Mutating a minibinder against a TIGR02646 family protein

The binder covered a surface made largely of loops on the TIGR02646 family protein of Pelodictyon phaeoclathratiforme, taking in the start of the chain and a short stretch of strand. All structures and binding effects described here were computed, not measured.

Target: MIPITKTTEPQSLQHYRLQQGAVFDGQNFTPVKQDIRVQLVAEQGYLCAYCMGRIEPDDRNMKVEHWHSRKKYPEQQLNYANLLGCCCGNEGFPDALAHCDTKKRDDDLLFNPAEPGHHSRLKIRYEFNGTIKSDDALFDCQLNEILNLQ

Starting binder: MLSFKEFVELVKKTLGLTKEIFEPENVEFYKAKKGDKLYEVYVGLINGLLVFIVHKIDENGKPKIVAYWYKDEDDENVEKESKEKVEEVKKKFF

A model of the two together, with the target as the first chain:
């Protein structure tokens, strides 16, 4: 996973929060969500936040991930700092094949790719056989159980 | 210092890459085939970081990372480390 530097949120998202009853995927959100996709893909270099697979700014080639889920953290649902661009992670296939955001759902992670201290603390590496690992035992378990990346 | 253009040329020449599949600004995606094995190679410049990623594509089309490296483009060791990493990938997979 590569460090992500969050950039200034889209103006359309900033304006959207001023609407009464504003919620993620609510009324009039479709063009705002597209602006979010474009911004996330640009700041992430066309890479999924978790698996580093290719993403593109449309609904067929990415999902907008809430690092703190909308279910557990409804107050953060429109917070741009909480949003990441992710691959579709085999969405629509059996759950055993799901990965990244599609597997994670509402679970909490120890790691946010956009938090500067998390990379140094959790120490991710990739082995030549393609296995992702972490020196932190709890996060190494999460790579498998929450993200299905092992 | 290593520029994005210089880094792209290093990766292309060392790995023998010829087919770009996607080239947005500061990002290059390459497809590579070695025997029956399929790879996607990513070269990018993201917020001052040079990024190099190799995915091996399995028989179901699922990508799996087999190499990854990043460094500030102005790091004093960037030229040495980038060359070493790309040569390591060449020896292992290409």
């Amino acid at each position: 996973m590569i460090p992500i530097t969050k950039t200034t949120e889209p103006q359309s998202l900033q304006h959207y929060r001023l609407q009464q009853g504003a919620v993620f995927d609510g009324q009039n959100f479709t063009p705002v969500k597209q602006d979010i996709r474009v911004q996330l893909v640009a700041e992430q270099g066309y890479l999924c936040a978790y698996c580093m697979g290719r993403i593109e700014p449309d609904d067929r080639n990415m999902k907008v991930e809430h690092w703190h889920s909308r279910k557990k953290y409804p107050e953060q649902q429109l917070n741009y700092a909480n949003l990441l661009g992710c691959c579709c992670g085999n969405e629509g296939f059996p759950d055993a094949l799901a990965h990244c955001d599609t597997k994670k759902r509402d679970d909490d992670l120890l790691f946010n790719p956009a938090e500067p201290g998390h990379h140094s603390r959790l120490k991710i590496r990739y082995e030549f056989n393609g296995t992702i690992k972490s020196d932190d035992a709890l996060f190494d378990c999460q790579l498998n159980e929450i993200l299905n990346l092992q | 210092m290593l520029s994005f253009k210089e880094f792209v040329e290093l990766v292309k020449k060392t790995l023998g890459l010829t087919k770009e599949i996607f080239e947005p600004e500061n990002v290059e995606f390459y497809k590579a085939k070695k025997g029956d094995k399929l790879y996607e190679v990513y070269v990018g410049l993201i917020n001052g970081l040079l990024v190099f990623i190799v995915h091996k594509i399995d028989e179901n089309g699922k990508p799996k990372i087999v190499a990854y490296w990043y460094k500030d483009e102005d790091d004093e060791n960037v030229e040495k480390e980038s060359k070493e990493k790309v040569e390591e990938v060449k020896k292992k997979f290409f």

The 94-residue binder laid its five strands against target I2, P3, G45 to L47, M52, R54 and Y126, while its second helix met target F128. Each variant was built on the current lead, the best design up to that point.

1. Y42E, I53H and I65V altered a tyrosine that hydrogen-bonded to the target's G45 backbone and two isoleucines that packed on its M52. The predicted effect on binding, judged against the starting design, was a reduction. The hydrogen bond vanished, H53 lost target L47 and V65 lost M52. Binder E40 gained a salt bridge to target R54, which apparently could not offset the thinner packing.

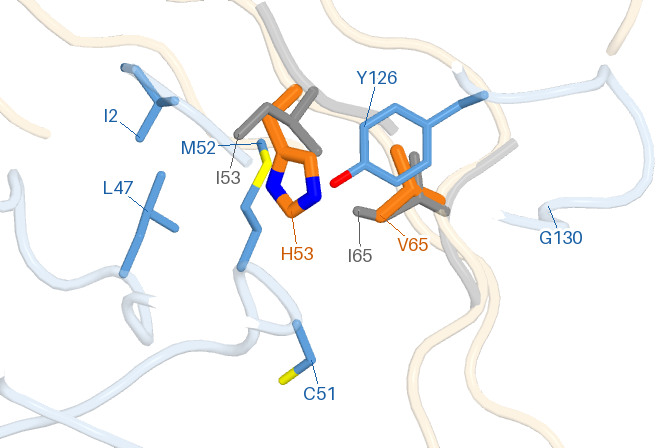
I65V and I53H near target L47, M52 and Y126, with old side chains gray, new ones orange and target residues blue. Throughout, dashed lines are the polar contacts of just the one model drawn; the text follows the consensus of the predictions, so the two can differ.

2. V27L, F29H and E88R replaced residues resting on target G45, on Y46 and R54, and on F128, respectively. The modelled interaction suffered. All three replacements only grazed the target, so the loss may have been shared among them.

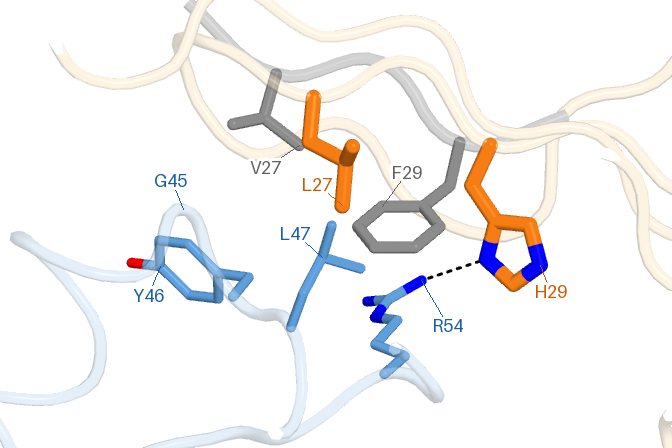
F29H and V27L beside target G45, Y46, L47 and R54.

3. K64R changed a strand 5 lysine that brushed target N129 and G130. Predicted affinity was higher than the starting design's, and this variant became the current lead. The arginine settled on G130, and binder V66 gained target F128. A flat guanidinium group may lie well against the backbone that glycine leaves exposed.

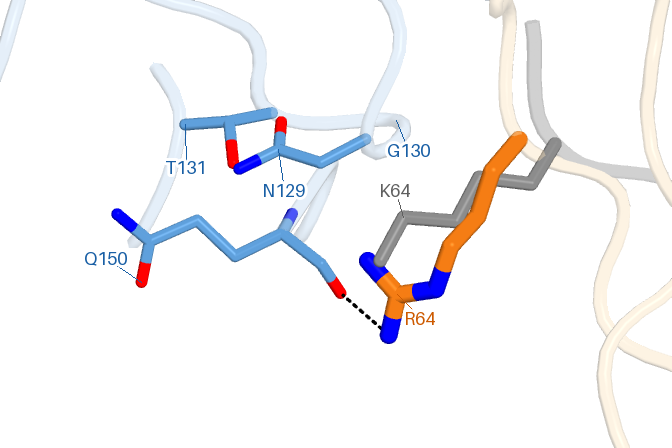
K64R near target N129, G130, T131 and Q150.

4. F93N removed a helix 2 ring that packed on target F128. The computed effect was weaker binding. Asparagine made no lasting contact, and binder V66 and E88 also let go of F128, suggesting that a large nonpolar side chain held this cluster together.

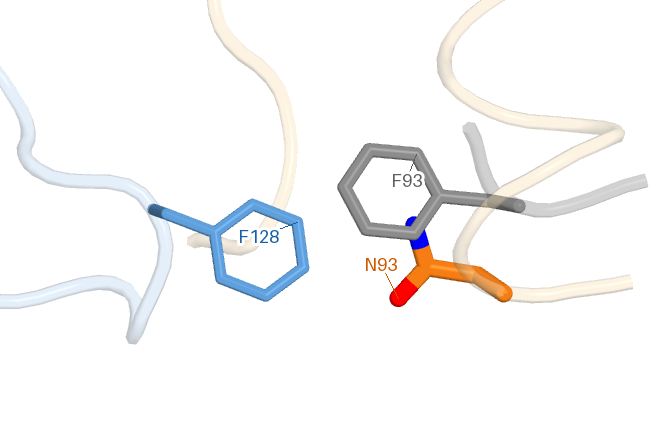
F93N beside target F128.

5. F22L, V66T and E88W changed a ring lying on target Y46, R54 and E56, and two residues touching F128. The predicted interaction suffered badly. W88 still reached F128, but T66 only skimmed it and L22 came away from the target. Losing the broad contact of F22 was a plausible cause, though it was not isolated.

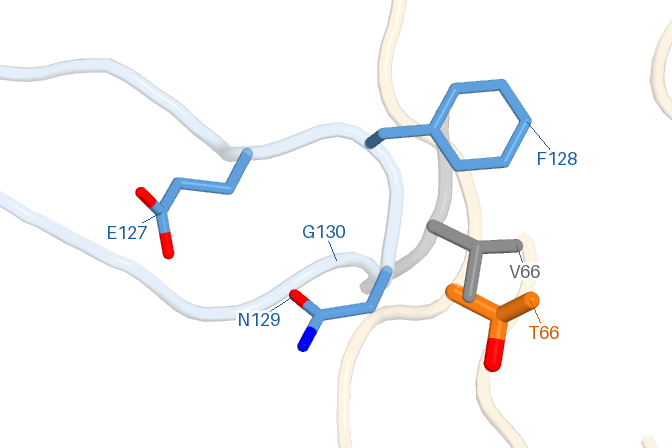
V66T near target E127 to G130.

6. V27F, R64K and D74N changed a valine on target G45 and Y46, the arginine on G130, and a loop residue away from the interface. Modelled affinity was far below that of the current lead. F27 kept both partners, K64 nearly lost G130, and binder F22 left target E56. Undoing K64R probably contributed, but these contacts hardly explained so large a drop.

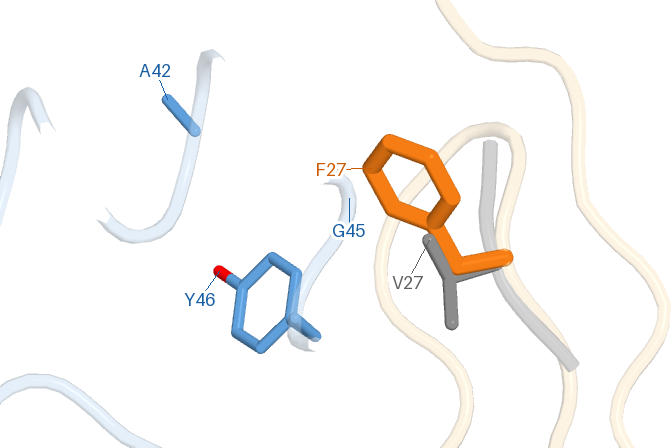
V27F beside target A42, G45 and Y46.

7. I21G, I46V and I53Y replaced isoleucines that grazed target R54, packed on Q44 and G45, and packed on L47 and M52, respectively. Binding was predicted to decline. V46 and Y53 kept their partners, and Y53 added a hydrogen bond to the M52 backbone. Binder F22, however, lost target Y46 and E56, perhaps because the neighboring glycine loosened strand 1.

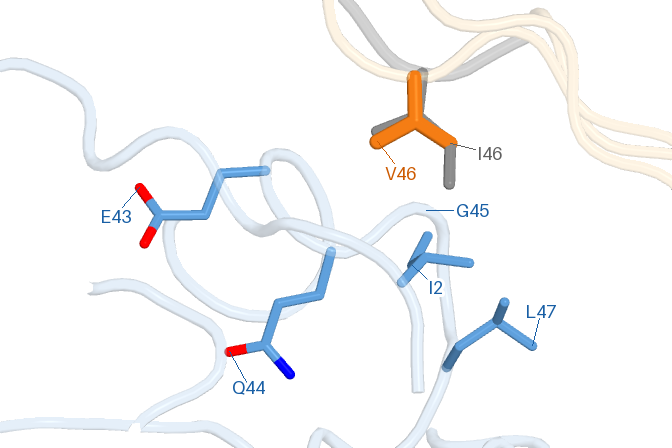
I46V near target Q44, G45 and L47.

8. I21S alone changed the isoleucine at the fringe of target R54. The computed interaction suffered greatly. Serine made no steady contact, binder F22 again lost Y46 and E56, and R64 left G130, although E23 gained a salt bridge to target R54. I inferred that the bulky, β-branched isoleucine mattered mainly by holding strand 1 in place.

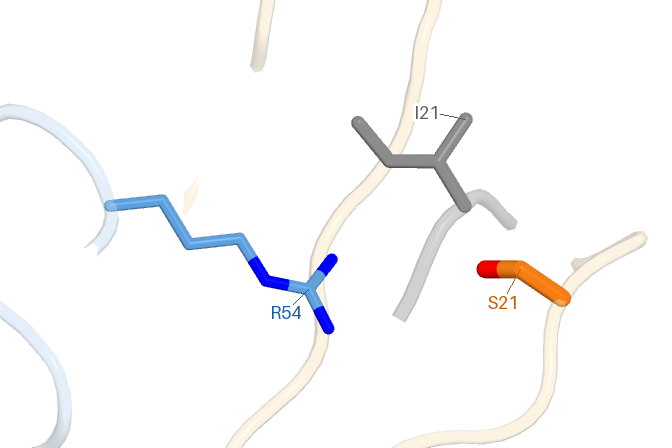
I21S near target R54.

9. F22W, Y68W and F93M changed the ring on target Y46, R54 and E56, a tyrosine that bonded to the M1 backbone and covered I2, M52 and Y126, and the ring on F128. Affinity appeared lower in the prediction. M93 kept F128, but W68 lost M1 and M52, and W22 disengaged. Position 22 seemed particular about shape, since neither leucine nor tryptophan had stayed in contact.

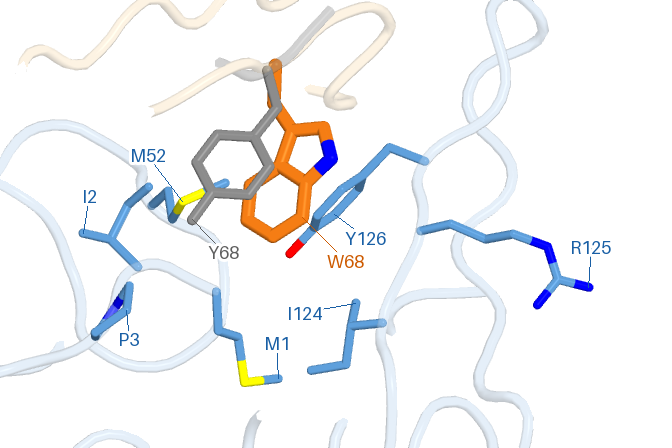
Y68W near target M1, I2, M52 and Y126.

10. P24A, Y68L and K92E altered the proline on target Y46, that same tyrosine, and a lysine on F128. The predicted effect was an improvement, and all three were carried forward. A24 and E92 kept their partners, while binder Y70 gained target I2 and R64 slipped off G130. L68 gave up the M1 hydrogen bond but retained I2, M52 and Y126, so nonpolar packing seemed sufficient there. No single mutation could be credited.

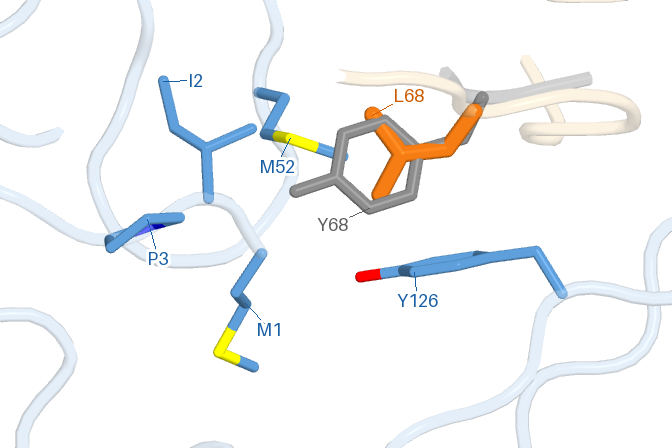
Y68L near target M1, I2, M52 and Y126.

11. F29I, E88K and E92R replaced a ring on target Y46, L47 and R54, and two glutamates on F128. The modelled interaction was essentially unaffected, and the current lead stayed. I29 touched only R54, K88 lost contact and R92 kept F128. Unless opposing effects cancelled, neither the ring nor the negative charges were essential.

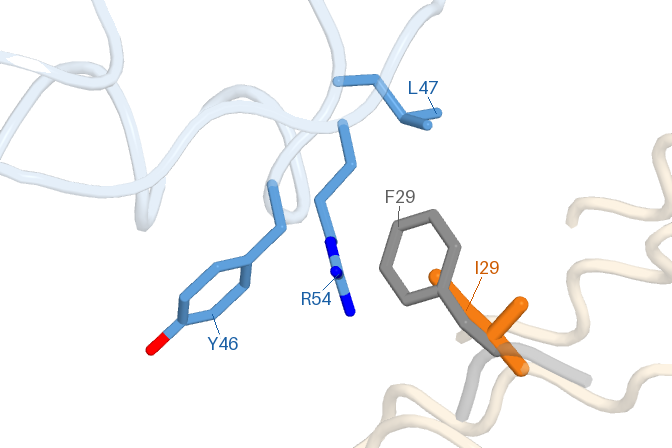
F29I beside target Y46, L47 and R54.

12. I46V, now alone, shortened the side chain on target Q44 and G45. Predicted affinity was about the same, and the mutation was not kept. Valine made the same contacts, suggesting that the extra carbon did little and that the loss in variant 7 came from the other mutations.

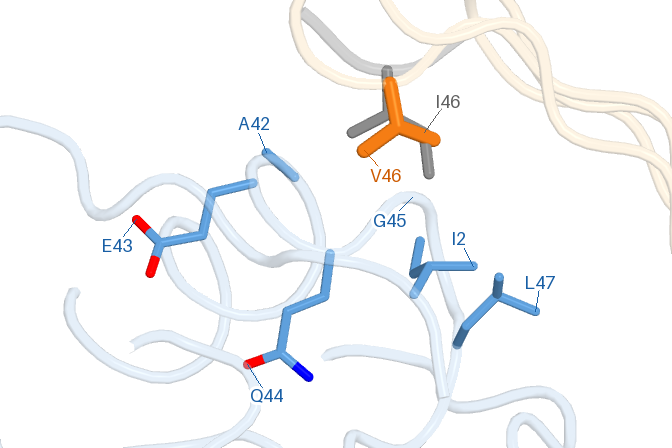
I46V beside target E43, Q44 and G45.

13. F29N, I53R and V66Y changed the ring on target Y46, L47 and R54, the isoleucine on L47 and M52, and the valine on F128. The computed effect was stronger binding, making this the current lead. N29 only grazed R54, but R53 packed on M52 and hydrogen-bonded to its backbone, and Y66 lay over N129 and G130. Binder E40 formed a salt bridge with target R54, H55 met G53, and G61 bonded to N90 through its backbone. This wider, more polar interface plausibly outweighed the lost ring.

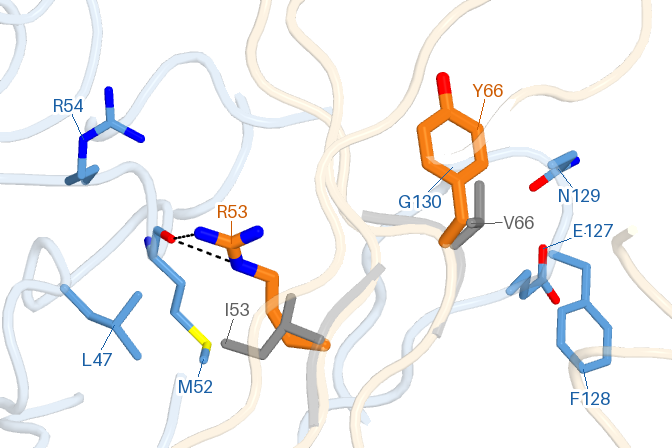
V66Y and I53R near target M52, R54, N129 and G130.

14. E40H, Y42R and E92M changed the salt-bridge partner of target R54, the tyrosine bonded to G45, and a glutamate on F128. The predicted interaction suffered severely. M92 kept F128 and R42 kept L47, but both polar links broke, and binder F22 and A24 left target Y46. Replacing an acid and adding a positive charge near R54 probably worked against the pairing.

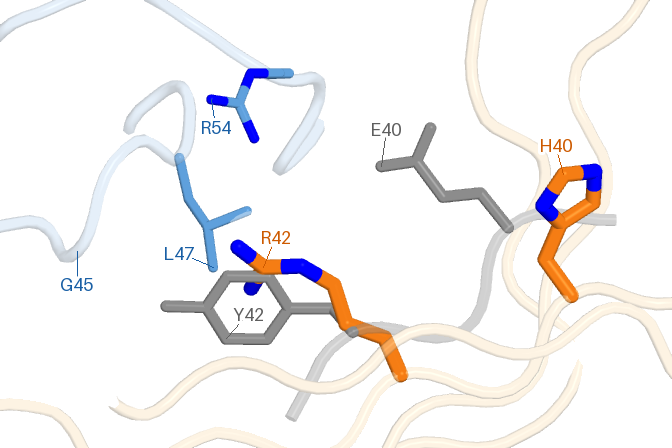
Y42R and E40H near target G45, L47 and R54.

15. I21A, K62M and F93W altered the isoleucine near target R54, a lysine bonded to the Q150 backbone, and the ring on F128. Modelled affinity fell below the current lead's. W93 kept F128, and M62 moved onto target L97, H99 and N148. A21 lost contact, binder F22 left target E56 and the E40 salt bridge broke, again consistent with a small residue unsettling strand 1.

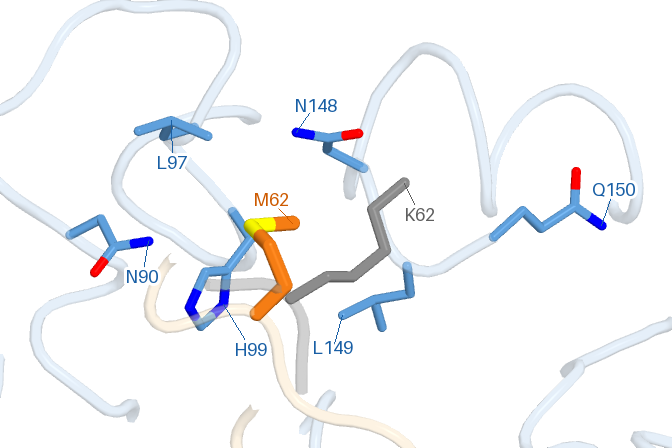
K62M near target L97, H99, N148 and Q150.

16. R64S shortened the arginine lying on target G130. The predicted effect was neutral, so the arginine stayed. Serine still touched G130, and binder N60 and G61 gained contacts with target N90, L97 and H99, while H55 and K62 lost some packing. In this background, the long charged side chain appeared dispensable.

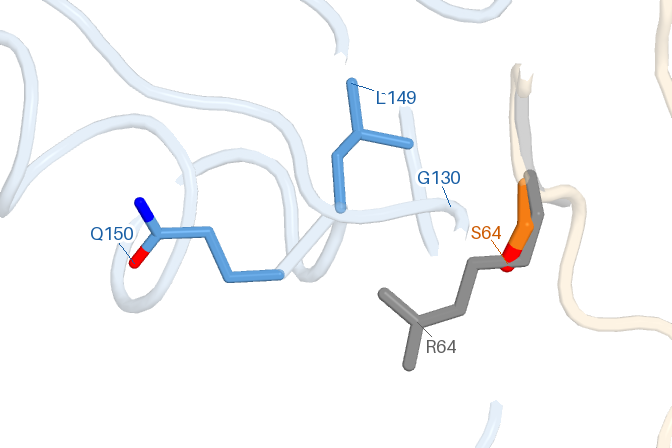
R64S near target G130, L149 and Q150.

The best design was variant 13, carrying P24A, F29N, I53R, K64R, V66Y, Y68L and K92E. It was predicted to bind far better than the starting design, with a confidently modelled interface.

Final binder: MLSFKEFVELVKKTLGLTKEIFEAENVENYKAKKGDKLYEVYVGLINGLLVFRVHKIDENGKPRIYALWYKDEDDENVEKESKEKVEEVKKEFF

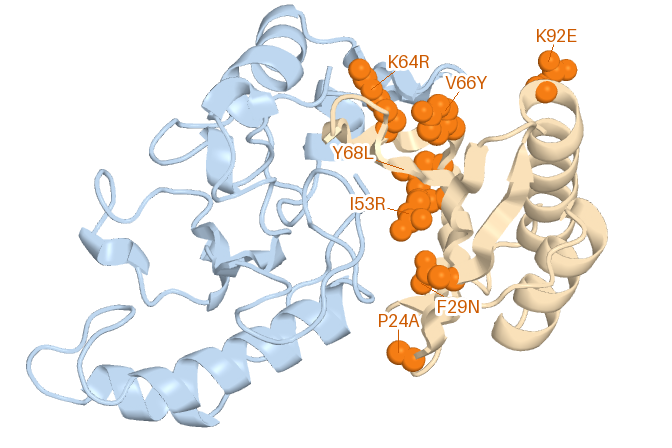
The final complex, with the target pale blue, the binder pale orange and side chains that differ from the start as orange spheres.

Overall, the predictions favored nonpolar packing edged with polar links. Target Y46 and R54 were best served by phenylalanine at binder position 22, supported by isoleucine at 21, with glutamate at 40 for the salt bridge and tyrosine at 42 for the G45 backbone. The target's I2, M52 and Y126 patch suited isoleucine at 65 and leucine at 68, and its F128 a large hydrophobe at 93. Arginine at 53 and tyrosine at 66 extended the interface, though they were only tested together and with F29N. Positions 29, 46, 88 and 92 appeared more forgiving. The changes to avoid were small residues at 21, a small polar residue at 93 and, on the evidence of combined mutations, replacing F22 or putting a charge at 42.